# Binding a Strand of a Flavobacterium Immunity 22 Family Protein

A tyrosine on a β-strand marks this site on an immunity 22 family protein from Flavobacterium, offering both an aromatic face and a hydroxyl group. All structures and effects on binding described here were a model's best guesses, and none was measured.

Target: MGKYDGPYFETDNNVVSIWLAKTEYKKIPEDYWVENYEGEDDEAWNQFSNDFGFGSYNTDLVESFYDNTNFSKISTNNLLKFLSFSKSFIDAAKEKAEKLLIKESSYAYLIYNFEYDPLTTGITENNLFTFLGAFKFDKNSDSVEYFFNV

Starting 64-residue minibinder: MTERQREVVEAVEAFQREMAEDYGIGVSFQLTFDDDDRLTRYLAKIPGPSSAAKIVDEFMEELL

Predicted structure:
């Protein structure tokens, strides 16, 4: 087991990396996100980071959004508009989703201040997620649409 | 809002307070009720570690 020697995608720039699920939320394995504390500090953190070719990342900078139903997918626009700071990136993210033909998804996974680069890793997707893109965001902006707590 | 819906909303609001107080995690929900005022669907937005999603799912499943 060797030391992880890159690539590194953490950044001080206000860039958010976004992945969209290809499957229903419940098909994501329960242990997909379990952290590998027994590995060395520079090894893959969880199955997700292993699948996308990077090591540890700051989970405090993660935001996730999902629909609990087995059969529902949400239009990509509806997934994206509720995300924090989405006013500052929604147009770019929607354009990328249109180019990738991603019309709907059940789960968005975001890492803030993280600029994933699939040209470096060679990995744009696995069987569970597609990398949508890395987008500049404005931490002073708001969501396009707020949740109402009923 | 019906009494059944209010009971669910109050439970969710109490859970949101616990997540903020115990874990520092501000979870957000959008709730959907059917014609019989039963909770049938929720959308969840969760900042922070993915292990928080398990806690959220366990709580919300009791309300479905």
């Amino acid at each position: 087991m060797g030391k992880y020697d890159g690539p590194y995608f953490e950044t001080d720039n206000n860039v958010v990396s976004i992945w969209l699920a290809k499957t229903e939320y419940k098909k994501i394995p329960e242990d997909y996100w379990v952290e590998n504390y027994e590995g060395e500090d520079d090894e893959a953190w969880n199955q997700f980071s292993n699948d996308f070719g990077f090591g540890s990342y700051n989970t405090d900078l993660v935001e996730s959004f999902y629909d609990n139903t087995n059969f529902s997918k949400i239009s990509t626009n509806n997934l994206l508009k509720f995300l924090s700071f989405s006013k500052s990136f929604i147009d770019a993210a929607k354009e990328k989703a249109e180019k990738l033909l991603i019309k709907e998804s059940s789960y968005a996974y975001l890492i803030y201040n993280f600029e994933y680069d699939p040209l470096t890793t060679g990995i744009t997707e696995n069987n569970l997620f597609t990398f949508l893109g890395a987008f500049k965001f404005d931490k002073n902006s708001d969501s396009v649409e707020y949740f109402f707590n009923v | 809002m019906t009494e059944r819906q209010r009971e669910v909303v109050e439970a969710v609001e109490a859970f949101q307070r616990e997540m903020a107080e115990d874990y520092g995690i501000g979870v957000s929900f959008q709730l959907t009720f059917d014609d019989d005022d039963r909770l049938t669907r929720y959308l969840a937005k969760i900042p922070g570690p993915s292990s928080a999603a398990k806690i959220v799912d366990e709580f919300m499943e009791e309300l479905l």

At the outset, the binder's second strand paired with the target strand bearing that residue, Tyr66. The binder's second helix lay against target Tyr25, Trp33 and Tyr66, while its first helix and first strand met the target's tail, Phe147 to Val150. Each candidate was made by changing the baseline, the best design up to that point, and was compared with it.

## 1. Glu13Arg

Glu13Arg, in the binder's first helix, was predicted to be advantageous. The glutamate had made no stable contact, whereas the arginine grazed target Asn149 and Val150. Replacing a negative charge with a positive one may have suited this acidic target, though such light contact explained little. The candidate became the baseline.

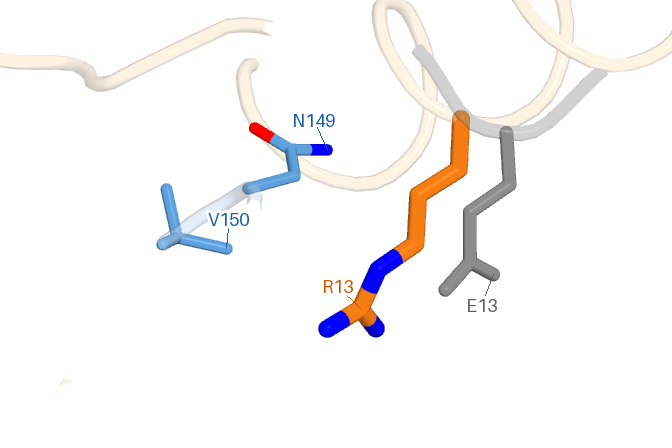
Glu13Arg near target Asn149 and Val150, with the old side chain gray, the new one orange and target residues blue. Dashes in these pictures mark polar contacts in a single prediction; only those that persist from model to model count as bonds in the text.

## 2. Ser28Trp, Leu31Gln, Tyr42Gly and Ala53Ile

Together, Ser28Trp, Leu31Gln, Tyr42Gly and Ala53Ile were predicted to be severely damaging, and no reliable complex emerged. The original residues had rested on target Phe147, Val150, Asn68 and Tyr66, respectively. Glycine tends to weaken a strand and tryptophan demands room, but the cause could not be singled out.

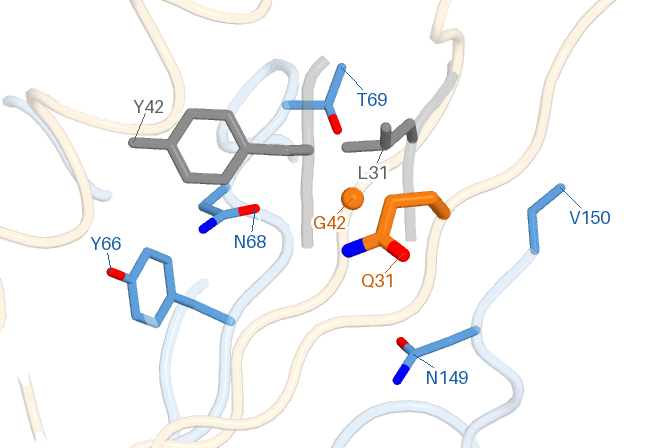
Tyr42Gly and Leu31Gln with target Tyr66, Asn68, Thr69, Asn149 and Val150.

## 3. Glu61Leu

The single change Glu61Leu, in the second helix, was predicted to be damaging. The glutamate had lain just within reach of target Lys26, while leucine found no lasting partner. Binder Leu43 also lost contact with target Ile74. Even a loose attraction between opposite charges was apparently worth keeping.

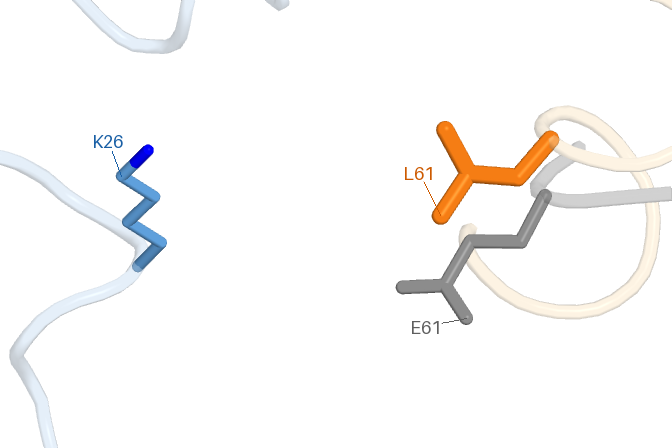
Glu61Leu beside target Lys26.

## 4. Leu43Met and Pro49Val

Pairing Leu43Met with Pro49Val was predicted to be highly damaging. In the second strand, methionine kept leucine's contacts with target Phe65, Asp67 and Phe147, but exchanged Ile74 for Phe82. In the following loop, valine still brushed target Thr59 but not Asp60, and binder Lys45 left target Phe65. These modest shifts hardly explained the loss; removing proline's rigidity may have contributed.

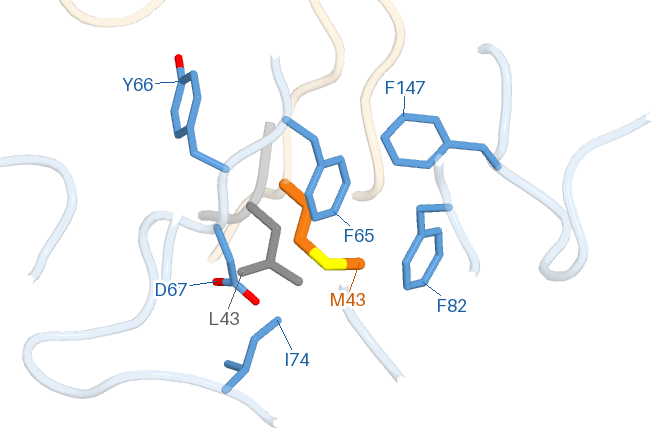
Leu43Met among target Phe65, Asp67, Ile74, Phe82 and Phe147.

## 5. Val12Ile, Ala44Phe, Lys45Asp and Pro49Ile

Val12Ile, Ala44Phe, Lys45Asp and Pro49Ile were jointly predicted to be severely damaging, leaving the binder's position uncertain. Binder Lys45 had lain along target Glu63, Phe65 and Phe147 and hydrogen-bonded to the Phe82 backbone. Aspartate would put a short, negative side chain near that glutamate, while phenylalanine at binder position 44 might crowd target Tyr66.

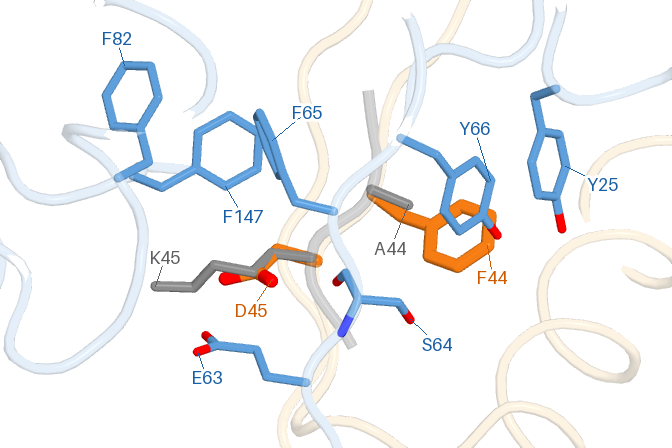
Lys45Asp and Ala44Phe, overlaid on the earlier pose, with target Glu63, Phe65, Tyr66, Phe82 and Phe147.

## 6. Val12Arg, Tyr42Glu and Ser50Thr

The candidate carrying Val12Arg, Tyr42Glu and Ser50Thr had changes predicted to be very damaging, and could not be placed with confidence. Binder Val12 had skimmed target Asn149, Tyr42 had lain against Asn68, and Ser50 against Trp33. Glutamate removed an aromatic surface and added charge near target Asp67, one possible cause among several.

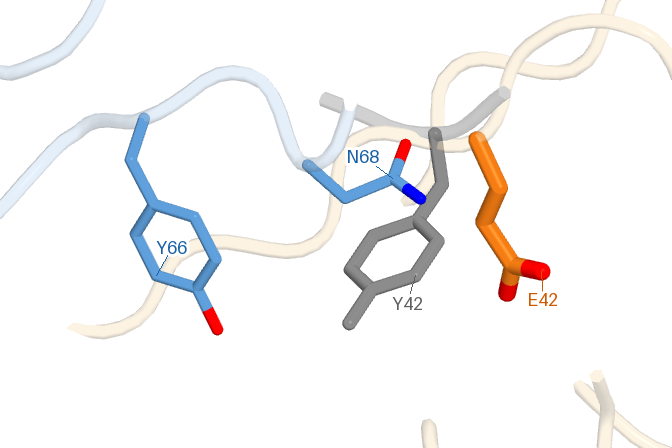
Tyr42Glu, overlaid on the earlier pose, beside target Tyr66 and Asn68.

## 7. Tyr42Arg and Leu64Ile

Tyr42Arg with Leu64Ile was predicted to be strongly damaging. The arginine kept backbone pairing with target Asn68 and added hydrogen bonds to Thr69. However, neighboring binder Arg41 lost its salt bridge to target Asp67 and its contact with Thr69, and the terminal isoleucine lacked leucine's light touch on Asn68. The new bonds may have come at the expense of a more valuable charge pair.

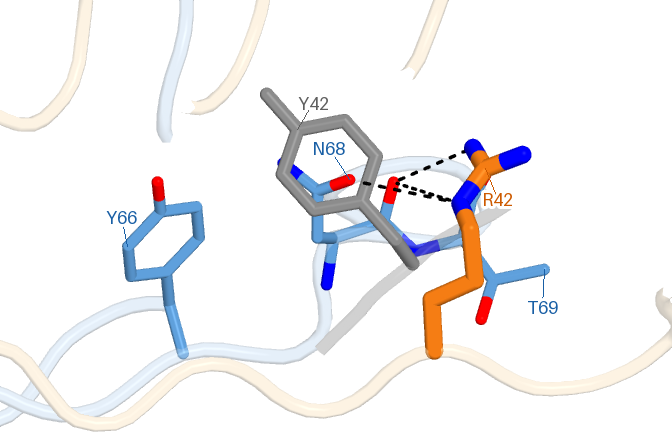
Tyr42Arg with target Tyr66, Asn68 and Thr69.

## 8. Gln16Arg and Phe29Leu

Gln16Arg and Phe29Leu were together predicted to be advantageous. In the first helix, arginine traded glutamine's hydrogen bond to target Asn149 for packing against Val150. In the first strand, leucine stayed loosely against the target's tail, though no longer at Phe148, and binder Leu31 gained a backbone hydrogen bond to Asn149. The smaller side chain perhaps let the tail settle closer. Both changes entered the baseline.

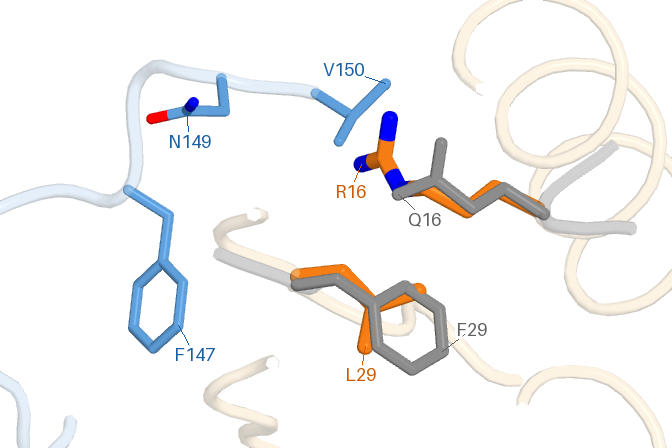
Phe29Leu and Gln16Arg near target Phe147, Asn149 and Val150.

## 9. Val9Ile and Ser28Leu

Combined, Val9Ile and Ser28Leu were predicted to be damaging. Isoleucine, like valine, only grazed target Val150, while leucine extended serine's contact with Phe147 to Asn149. Backbone hydrogen bonding to the tail shifted from binder Leu31 to Leu29. The contacts gave no clear reason for the decline.

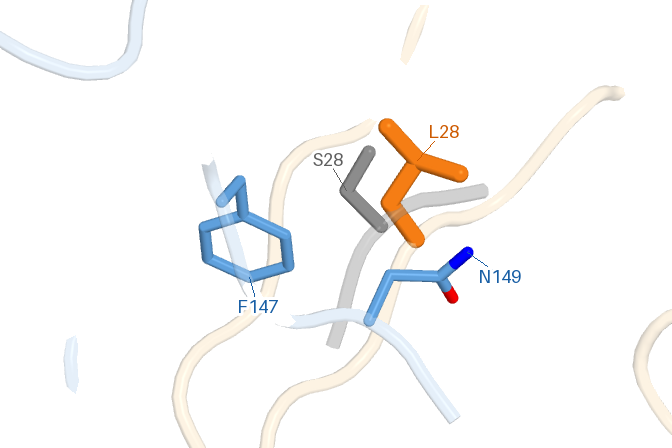
Ser28Leu with target Phe147 and Asn149.

## 10. Asp37Ser, Ser50Gly, Ala53Val and Leu64Met

As a group, Asp37Ser, Ser50Gly, Ala53Val and Leu64Met were predicted to be advantageous. In the second helix, alanine had reached only target Tyr66, but valine nestled against Tyr25, Tyr66 and Tyr107, a plausible match of hydrocarbon to aromatic rings. Glycine eased the contact with target Trp33, methionine sat more firmly on Asn68, and binder position 37 stayed outside the interface. Binder Asp57 lost contact with target Tyr66, while binder Tyr42 gained a hydrogen bond to it. No change could be credited alone, and all were carried forward.

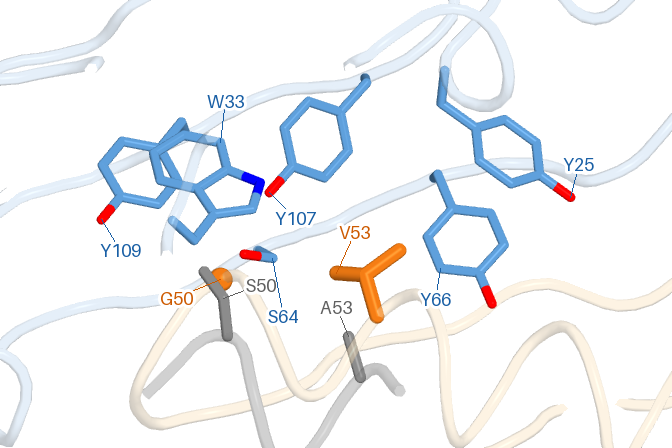
Ala53Val and Ser50Gly with target Tyr25, Trp33, Tyr66, Tyr107 and Tyr109.

## 11. Arg16Gln

The reversion Arg16Gln was predicted to be tolerated, with essentially no effect. Arginine's hydrogen bond to the target Val150 backbone gave way to one from glutamine to Asn149. Either polar residue seemed to serve, hinting that Phe29Leu had supplied the gain in candidate 8. The baseline kept arginine.

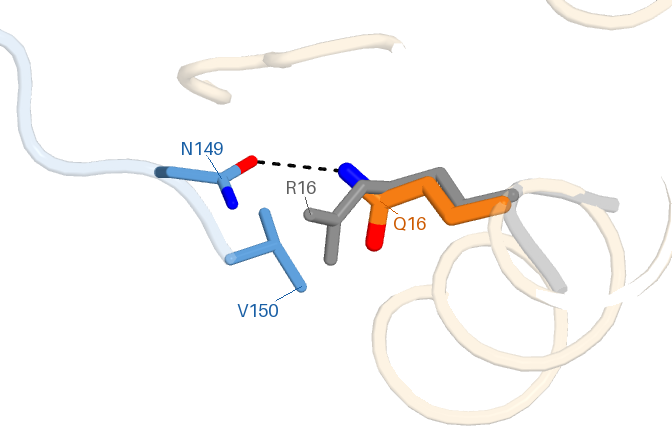
Arg16Gln beside target Asn149 and Val150.

## 12. Val9Phe, Arg13Gln and Val53Ile

Introducing Val9Phe, Arg13Gln and Val53Ile was predicted to be severely damaging. Phenylalanine and glutamine both lay against target Val150, and isoleucine met the same tyrosines as valine. Binder Gln30, however, lost its packing and hydrogen bond with target Phe148. Added bulk may have disturbed the tail, although the lost positive charge could also have mattered.

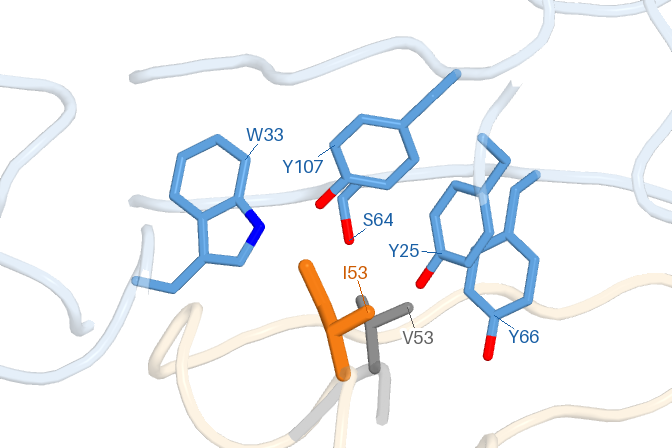
Val53Ile among target Tyr25, Trp33, Tyr66 and Tyr107.

## 13. Thr40Val and Pro47Ile

Thr40Val and Pro47Ile, at opposite ends of the second strand, were predicted to be highly damaging, and no dependable binding mode was found. The threonine had only skimmed target Asn68, and the proline Val62 and Glu63. Such marginal contacts did not account for so large an effect.

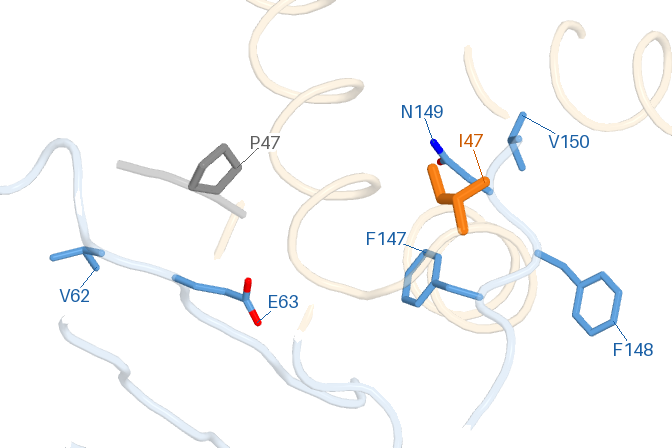
Pro47Ile, overlaid on the earlier pose, with target Val62, Glu63 and Phe147 to Val150.

## 14. Arg41Gln, Pro47Ile and Asp57Trp

The combination of Arg41Gln, Pro47Ile and Asp57Trp was predicted to be severely damaging, with no trustworthy placement of the binder. Glutamine could not reproduce arginine's salt bridge to target Asp67, and bulky tryptophan replaced an aspartate hydrogen-bonded to target Tyr25. Either was a plausible cause, and Pro47Ile could not be excluded.

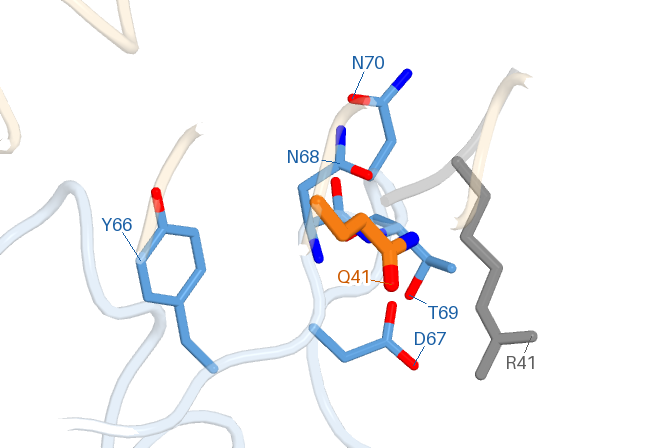
Arg41Gln, overlaid on the earlier pose, with target Tyr66, Asp67, Asn68 and Thr69.

## 15. Arg16Gln, Thr40Val and Pro47Ile

Made together, Arg16Gln, Thr40Val and Pro47Ile were predicted to be advantageous. Glutamine hydrogen-bonded to target Asn149, valine had no regular partner, and isoleucine rested on Glu63. Binder Val9, Ser28 and Lys45 gained packing against target Val150, Asn149 and Phe65, respectively.

Valine and isoleucine both favor strands, yet the same pair had fared badly in candidate 13, which differed only in having Arg16. Its benefit thus seemed to depend on Gln16, for reasons the contacts left unclear. This candidate became the baseline.

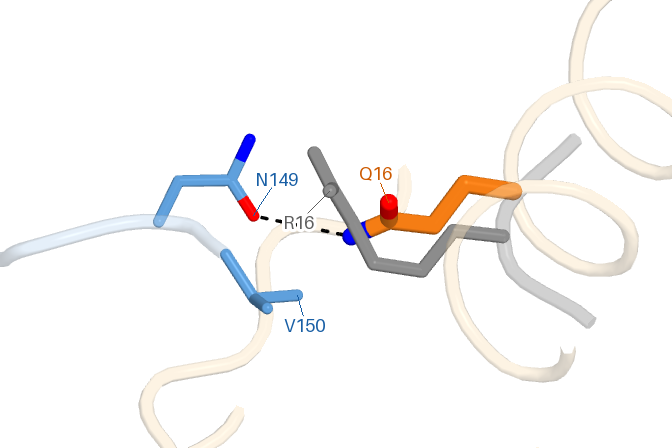
Arg16Gln with target Asn149 and Val150.

## 16. Leu29Lys, Ala44Val and Ile46Met

Leu29Lys, Ala44Val and Ile46Met were collectively predicted to be very damaging, and the complex became uncertain. Each altered a residue whose backbone paired with the target, at Val150, Tyr66 and Ser64, respectively. Binder Ala44 and Ile46 had also pressed on target Tyr66. Reshaping that fit, or putting a charge in place of Leu29, may have upset the pairing.

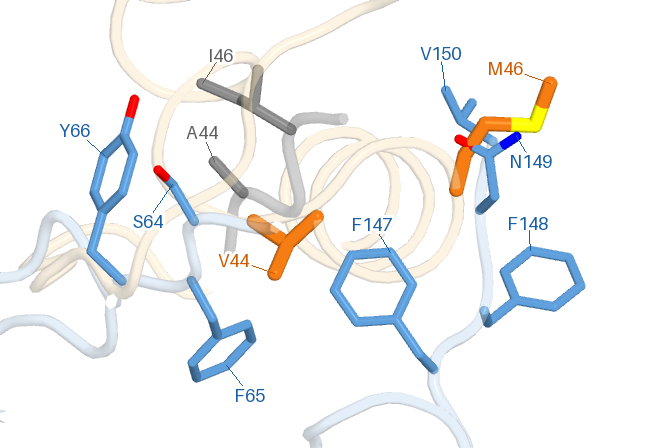
Ile46Met and Ala44Val, overlaid on the earlier pose, with target Ser64, Phe65 and Tyr66.

## 17. Gln30Ala, Arg41Gln, Ala44Pro and Ile47Leu

The set Gln30Ala, Arg41Gln, Ala44Pro and Ile47Leu was predicted to be damaging. Alanine gave up glutamine's close packing on target Phe147 and Phe148 and its hydrogen bond to the latter's backbone. At binder position 41, the salt bridge to target Asp67 became a neutral hydrogen bond. Proline retained backbone bonding to target Tyr66 despite lacking an amide hydrogen, and leucine still met Glu63. The looser tail and lost charge pair were the likeliest costs.

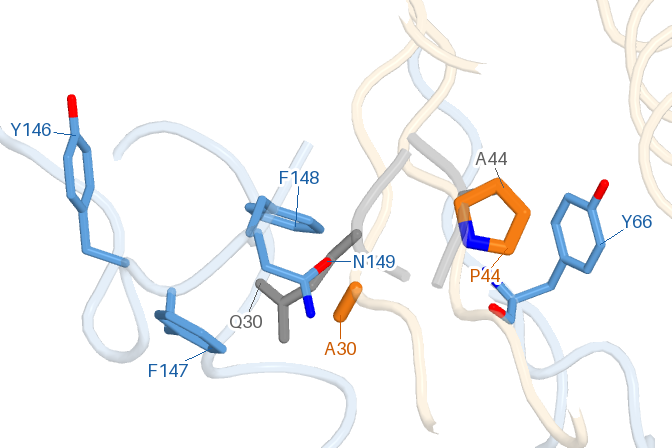
Ala44Pro and Gln30Ala with target Tyr66, Phe147, Phe148 and Asn149.

## 18. Val9Trp, Gln30Tyr and Gly50Ile

Applied at once, Val9Trp, Gln30Tyr and Gly50Ile were predicted to be severely damaging, yielding no credible complex. Each enlarged a residue already near the target: Val9 at Val150, Gln30 at Phe147 and Phe148, and Gly50 at Trp33. Crowding was a reasonable explanation, though its location was unknown.

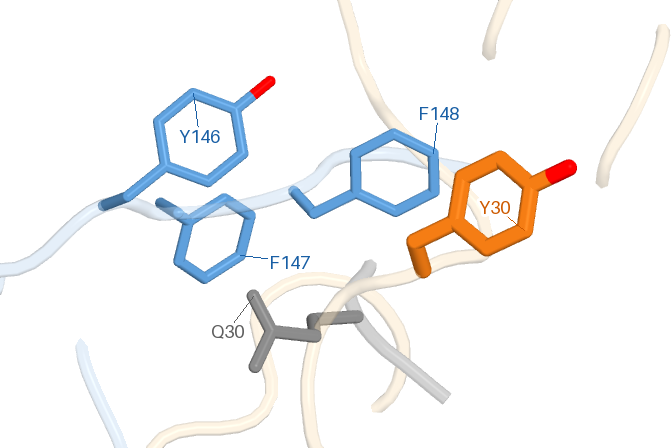
Gln30Tyr, overlaid on the earlier pose, near target Tyr146, Phe147 and Phe148.

## What the target wants from a binder

Candidate 15 was the best design, predicted to be far better than the start, with a confidently modelled interface. It carried Glu13Arg, Phe29Leu, Asp37Ser, Thr40Val, Pro47Ile, Ser50Gly, Ala53Val and Leu64Met.

Its sequence: MTERQREVVEAVRAFQREMAEDYGIGVSLQLTFDDDSRLVRYLAKIIGPGSAVKIVDEFMEELM

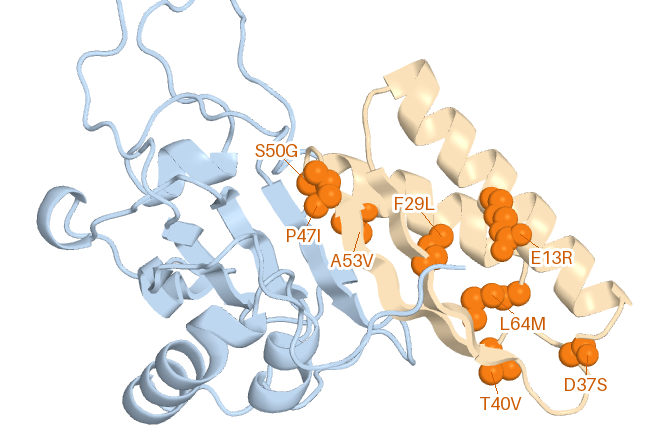
The whole final complex, with the target pale blue, the binder pale orange and side chains that differ from the start as orange spheres.

The predictions favored a binder strand pairing with target Val62 through Asn68. Along it, they favored positive Arg41 opposite target Asp67, aromatic Tyr42 against Asn68, hydrophobic Leu43 on Phe65, long, positive Lys45 near Glu63 and the Phe82 backbone, and small Ala44 with branched Ile46 against Tyr66.

In the binder's second helix, they favored tiny Gly50 near target Trp33, compact Val53 among the tyrosines, and acidic Asp57 and Glu61 facing Lys26. The target's tail was best met by the binder's hydrophobic Val9, Leu29 and Leu31, positive Arg13, and hydrogen-bonding Gln16 and Gln30.

The predictions disfavored removing the charges at binder positions 41, 45 and 61, replacing Tyr42 or Pro49, and adding bulk at positions 9, 28, 44 and 50 or beyond valine at 53. Apart from Glu61, these cautions rested on grouped changes, and a pair that was damaging in one setting proved advantageous in another.